The target is a MarR family winged helix-turn-helix transcriptional regulator from Thermodesulfobacteriota, and the binder is a nanobody, a single antibody domain that reaches its target mainly through three loops, CDR1 to CDR3. Each chain is numbered sequentially from its first residue as shown.

Target sequence: MLNNTLAARLKASGIDMTSEQWGAIIILLNEGAMSQGHLGERLHLEKSSVSRLTNGLEKRGWIERTKDSKDSRQRLVEPTPKALETAEQCAIIARSIHEEAQLGMNESEMIASRSLLTKIIKNLEGASK

Starting binder sequence: QVQLQESGGGLVQAGGSLRLSCAASGRTSRVYVMGWFRQAPGKEREFVAAIMSATKGTYDADSVKGRFAISRDNAKNTVYLQMNSLKPEDTAVYYCAASNIVGFPELEEEFNYWGQGTQVTVSS

The site is mostly helical, and its chemistry is mixed. Ile26, Leu29, Leu84, Ala87, Ala91 and Ile92 offer a greasy surface, while Glu31, Glu85, Glu88, Glu107, Arg95 and Arg114 surround it with charge. A binder must cover the first group without leaving the second poorly matched. Each trial changes the working design, the best found so far. Structures and binding outcomes alike are computed estimates of interface quality, with no experiment behind them.

## Trial 1: Glu110Ser

Glu110 lies in CDR3 of the binder and makes no steady contact with the target. The mutation replaces its negative charge with a small, neutral hydroxyl group.

Now, when it comes to Glu110Ser, predicted binding to the target gets much worse, so the working design keeps Glu110. The model no longer places the binder with confidence. The listed contacts do not explain so large an effect.

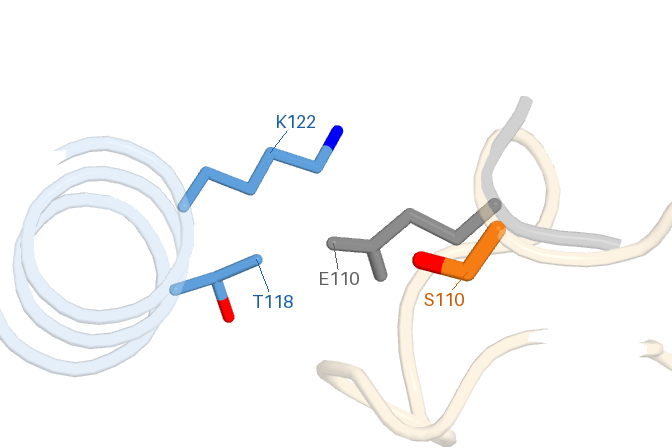
Glu110Ser laid onto the earlier design's pose, with the old side chain gray, the new one orange and target residues Thr118 and Lys122 blue. Each close-up shows one of several predicted models, with close polar atoms joined by dashes; a bond that most other predictions lack is treated as absent in the text.

## Trial 2: Tyr32Trp

Tyr32, in CDR1, packs against target residues Leu29 and Leu84, and its side chain hydrogen-bonds to the backbone of Leu29. Tryptophan is larger but still aromatic, and it can still form a hydrogen bond.

After Tyr32Trp, the binder is predicted to show a large loss in affinity relative to the working design, which stays unchanged. No reliable placement emerges, so there are no new contacts to interpret, and the chemistry alone does not account for the result.

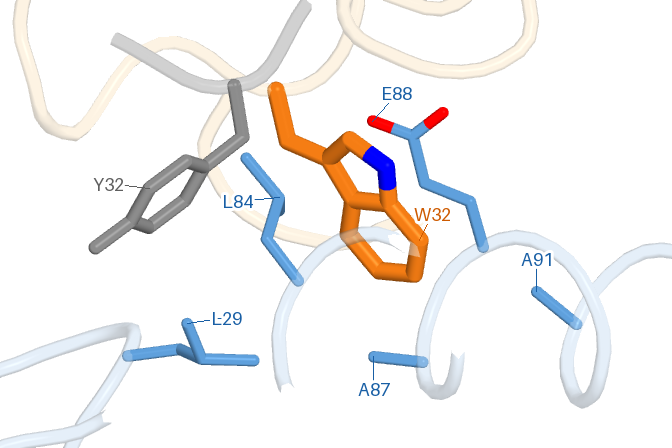
Tyr32Trp, with target residues Leu29, Leu84, Ala87, Glu88 and Ala91.

## Trial 3: Tyr32His and Ala54Val

Two mutations come together. Tyr32His alters the CDR1 residue just described. Ala54Val enlarges a small CDR2 residue that packs on the target's Leu84 and Glu85 and hydrogen-bonds to Glu88 through its own backbone.

Following Tyr32His and Ala54Val, predicted binding to the target is reduced, and neither mutation is kept. His32 retains the hydrogen bond to Leu29 but packs only on Leu84. Val54 keeps its contacts and adds Glu88, to which Ser53 also gains a hydrogen bond. The lost packing on Leu29 may matter, though the pair cannot be separated.

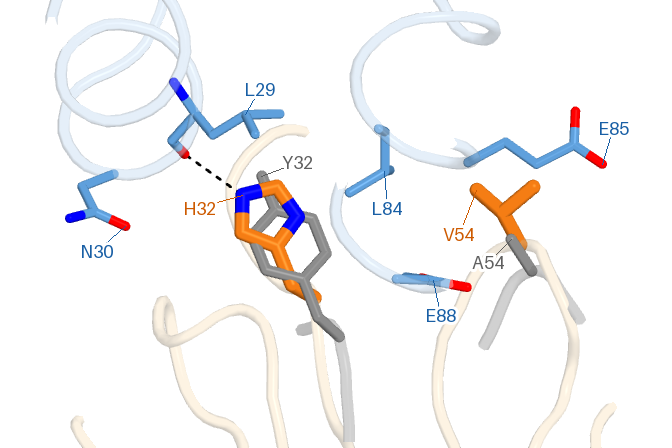
Tyr32His and Ala54Val, with target residues Leu29, Asn30, Leu84, Glu85 and Glu88.

## Trial 4: Arg30His and Phe104Tyr

Arg30, in CDR1, packs on the target's Glu31 and Gly32, and its side chain hydrogen-bonds to the backbone of Glu31. Phe104, in CDR3, packs on Ala91, Ile92 and Arg95. The first mutation gives up most of a positive charge; the second adds a hydroxyl to an aromatic ring.

As a variant of the working design, the double mutant is a much weaker predicted binder of the target, and it is set aside. Neither new side chain has a dependable position in the model. Weaker charge attraction to Glu31 is one possible reason, but this trial alone cannot divide the blame.

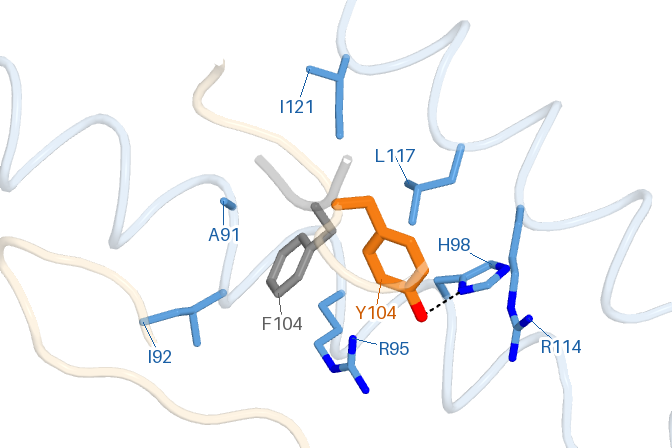
Phe104Tyr, with target residues Ala91, Ile92, Arg95, His98, Arg114, Leu117 and Ile121.

## Trial 5: Ala54Asn

Ala54 is changed alone this time. It sits against Leu84 and Glu85 of the target, with its backbone bonded to Glu88. Asparagine is both larger and more polar.

When it comes to Ala54Asn, predicted binding gets much worse, and Ala54 stays. The modelled interface loses its definition. A plausible reason is that a bulkier, polar group suits the space beside Leu84 poorly.

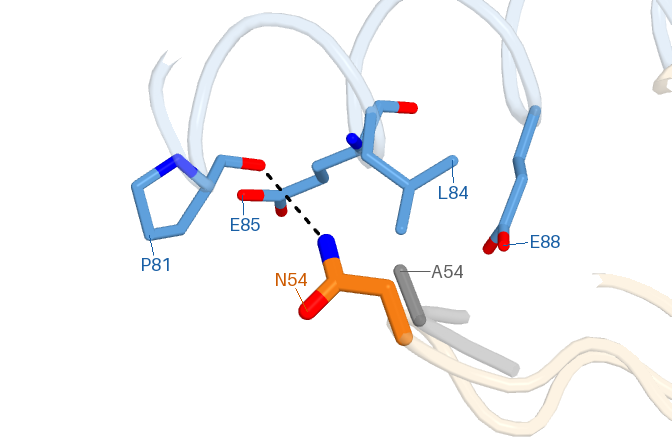
Ala54Asn, with target residues Pro81, Leu84, Glu85 and Glu88.

## Trial 6: Arg30Tyr

Arg30 returns, again touching Glu31 and Gly32 of the target. Tyrosine brings an aromatic ring and a hydroxyl, but no positive charge.

After Arg30Tyr, the binder is predicted to show a large loss in affinity relative to the working design, which retains Arg30. The new side chain cannot be placed with any certainty. The likely cost is the charge that complements Glu31.

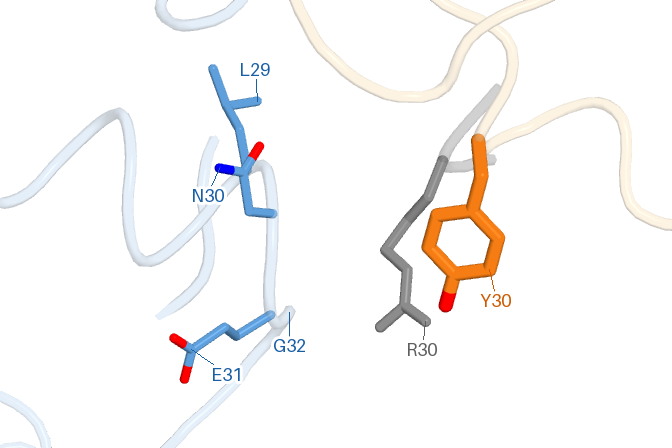
Arg30Tyr, with target residues Leu29, Asn30, Glu31 and Gly32.

## Trial 7: Tyr32Glu and Ala54Ser

Tyr32Glu exchanges the ring resting on the target's Leu29 and Leu84 for a negative charge. Ala54Ser adds a small hydroxyl beside Leu84 and Glu85.

Following this pair, predicted binding is strongly reduced, and the working design does not change. The model settles on no trustworthy arrangement. Glutamate is probably a poor partner for two leucines, but the effect of Ser54 is not isolated.

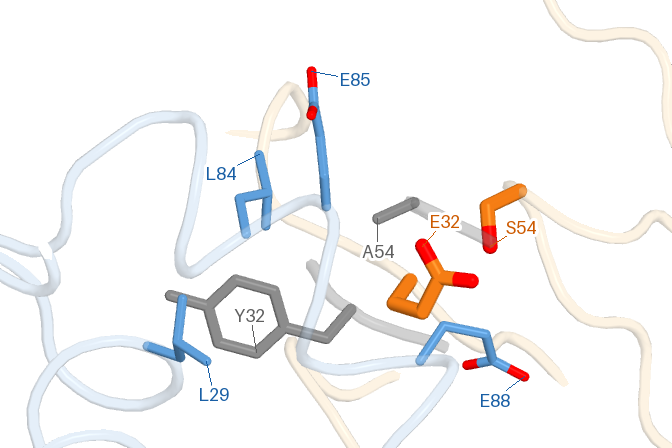
Tyr32Glu and Ala54Ser, with target residues Leu29, Leu84, Glu85 and Glu88.

## Trial 8: Tyr32Ile and Ala54Arg

Tyr32Ile keeps a greasy side chain near Leu29 and Leu84 but removes the group that hydrogen-bonds to the backbone of Leu29. Ala54Arg puts a long, positively charged side chain near Glu85 and Glu88.

As a variant of the working design, this double mutant is a much weaker predicted binder, and neither mutation is carried forward. Again the pose is unreliable. The lost hydrogen bond and the added bulk are both possible causes.

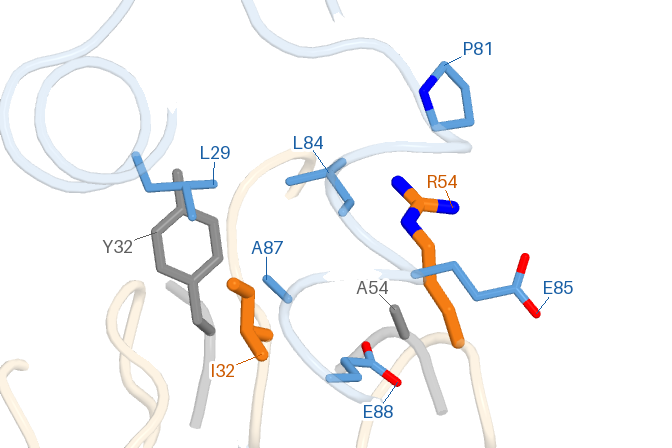
Tyr32Ile and Ala54Arg, with target residues Leu29, Pro81, Leu84, Glu85, Ala87 and Glu88.

## Trial 9: Phe104Tyr

This mutation, seen earlier beside Arg30His, now stands alone. Phe104 packs on the target's Ala91, Ile92 and Arg95.

When it comes to Phe104Tyr, predicted binding stays about where it was, and the working design keeps Phe104. Tyr104 packs on the same three residues, so the ring seems to matter more than the hydroxyl. The loss in Trial 4 therefore points to Arg30His, or to the combination.

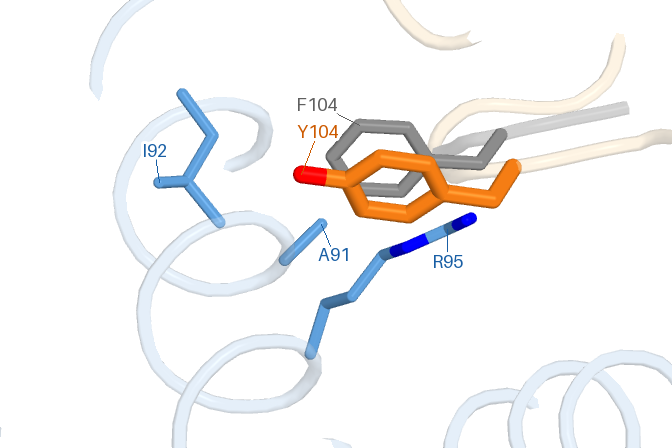
Phe104Tyr, with target residues Ala91, Ile92 and Arg95.

## Trial 10: Ser53Lys and Gly57Tyr

Both mutations fall in CDR2. Ser53 hydrogen-bonds to Glu88 of the target through its backbone; Gly57 has no steady contact.

After Ser53Lys and Gly57Tyr, the binder is predicted to show a gain in affinity over the previous working design, and both mutations are carried forward. Lys53 keeps the backbone bond and packs on Leu84, while Tyr57 packs on Ile92. The added contact surface probably helps, but the shares of the two are unknown.

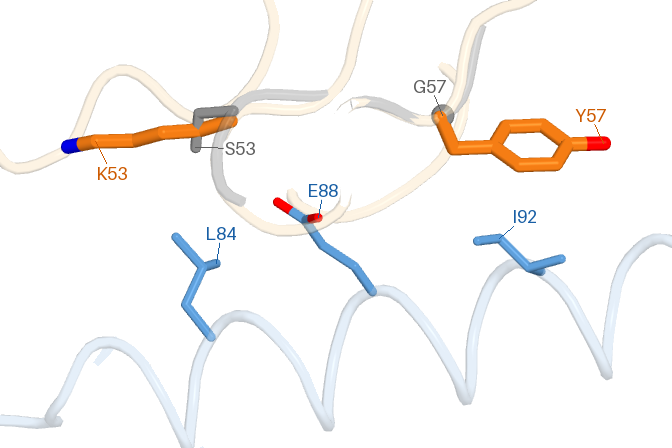
Ser53Lys and Gly57Tyr, with target residues Leu84, Glu88 and Ile92.

## Trial 11: Tyr32Trp

The mutation of Trial 2 is repeated in the new working design, where Tyr32 still packs on Leu29 and Leu84 and bonds to the backbone of Leu29.

Following Tyr32Trp, predicted binding is essentially unaltered, and Tyr32 remains. Trp32 reproduces every listed contact, which fits the result. Its effect evidently depends on the rest of the binder.

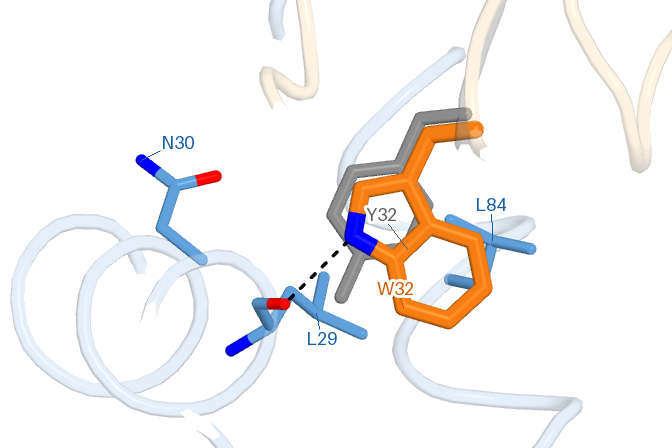
Tyr32Trp, with target residues Leu29, Asn30 and Leu84.

## Trial 12: Val102Phe

Val102, in CDR3, packs on the target's Leu84 and Ala87 in the working design. Phenylalanine is larger and aromatic.

As a variant of the working design, Val102Phe is a stronger predicted binder of the target, and it is carried forward. Phe102 reaches Ile26, Leu29, Leu84, Ala87, Glu88 and Ala91, and its backbone hydrogen-bonds to Asn30. Tyr57 also gains packing on Arg95. The larger ring probably covers more of the greasy surface.

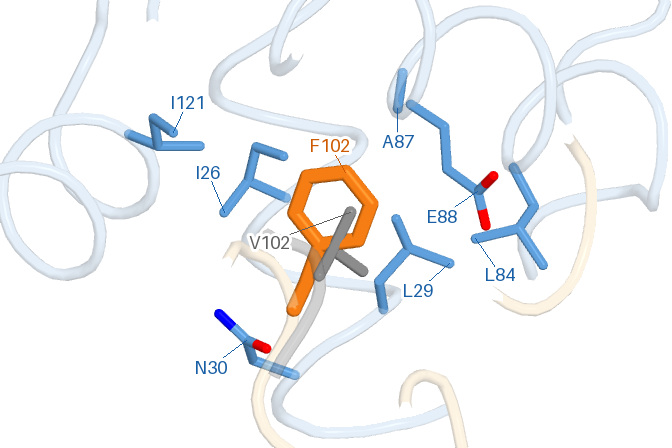
Val102Phe, with target residues Ile26, Leu29, Asn30, Leu84, Ala87, Glu88 and Ile121.

## Trial 13: Phe102Asp

Phe102 now holds the broad set of contacts just listed. Aspartate is small and negatively charged.

When it comes to Phe102Asp, predicted binding gets much worse, and Phe102 stays. The binder shifts to a different pose, in which Asp102 has only a faint contact with Ile26. A charged group is likely a poor substitute for a ring among greasy residues.

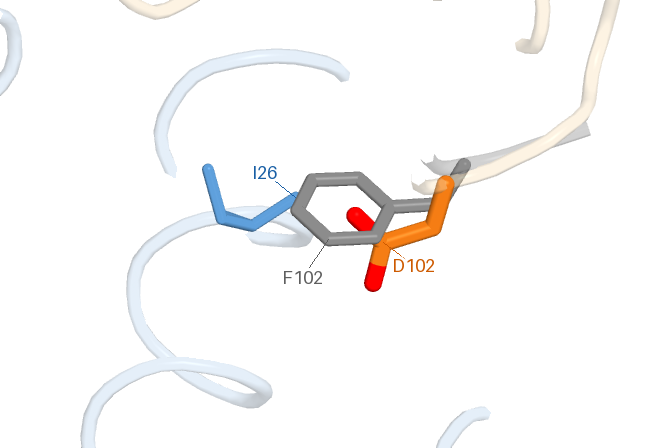
Phe102Asp, with the old binder laid onto the new pose and target residue Ile26.

## Trial 14: Met52Asn

Met52, in CDR2, packs on the target's Glu88 and Ile92. Asparagine is shorter and polar.

After Met52Asn, the binder is predicted to show a large loss in affinity relative to the working design, which keeps Met52. The model gives no firm position for Asn52. Losing a long, greasy side chain beside Ile92 is a reasonable explanation.

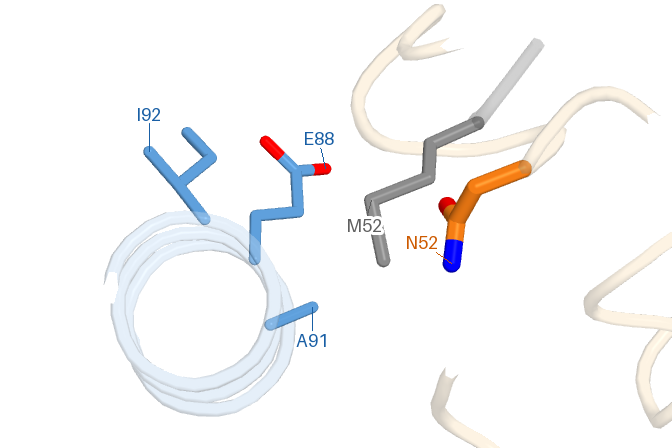
Met52Asn, with target residues Glu88, Ala91 and Ile92.

## Trial 15: Tyr32Trp

The mutation is tried once more, now with Phe102 in place. Tyr32 has the same contacts with Leu29 and Leu84 as before.

Following Tyr32Trp, predicted binding to the target is enhanced, and Trp32 enters the working design. Its listed contacts match those of Tyr32, so they do not explain the gain.

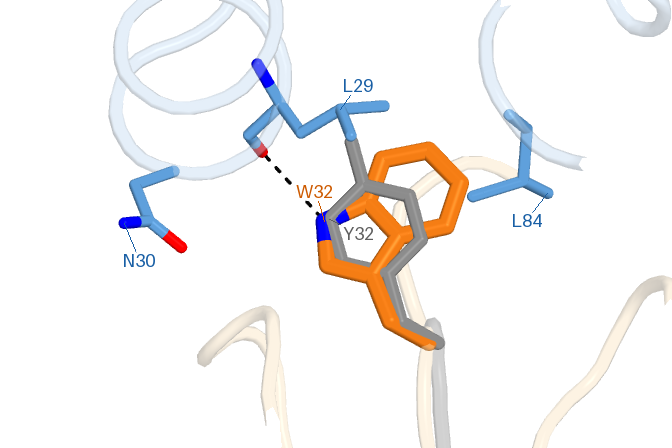
Tyr32Trp, with target residues Leu29, Asn30 and Leu84.

## What this target wants from a binder

The best design overall is the one that leaves Trial 15, carrying Tyr32Trp, Ser53Lys, Gly57Tyr and Val102Phe. Its predicted improvement over the starting binder is large.

Final binder sequence: QVQLQESGGGLVQAGGSLRLSCAASGRTSRVWVMGWFRQAPGKEREFVAAIMKATKYTYDADSVKGRFAISRDNAKNTVYLQMNSLKPEDTAVYYCAASNIFGFPELEEEFNYWGQGTQVTVSS

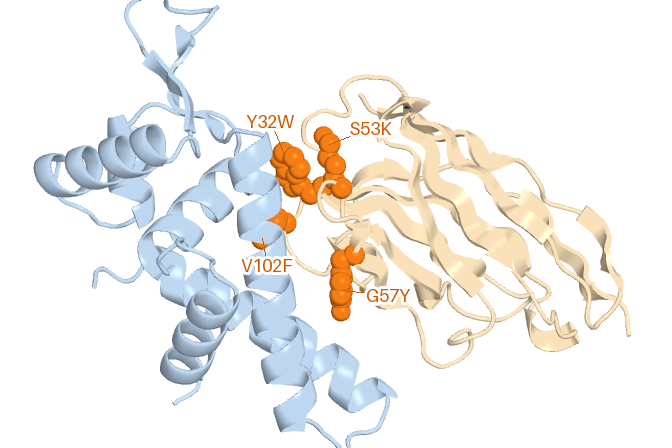
The whole final complex, with the target pale blue, the binder pale orange and the side chains that differ from the start shown as orange spheres.

The predictions favor a large aromatic side chain at binder position 102, where it covers the greasy patch from Ile26 to Ala91; a charge there is to be avoided. Position 104 also suits an aromatic ring, and phenylalanine and tyrosine are predicted to serve about equally well. Position 52 favors methionine over polar asparagine.

At position 32, an aromatic residue that also hydrogen-bonds to Leu29 is favored, but whether tryptophan beats tyrosine depends on the surrounding residues. Histidine, glutamate and isoleucine appear only in losing pairs, so the evidence against them is less direct. Position 54 favors alanine: asparagine fails alone, while valine, serine and arginine fail only in company. Position 30 favors arginine, near Glu31.

Lysine at 53 and tyrosine at 57 are favored as a pair. Glu106, which forms a salt bridge with Arg114 in the final model, looks useful but is never mutated. Asp62 lies near the target's Glu107, a pairing of like charges that remains unresolved. Finally, Glu110 is worth keeping even though its contacts do not show why.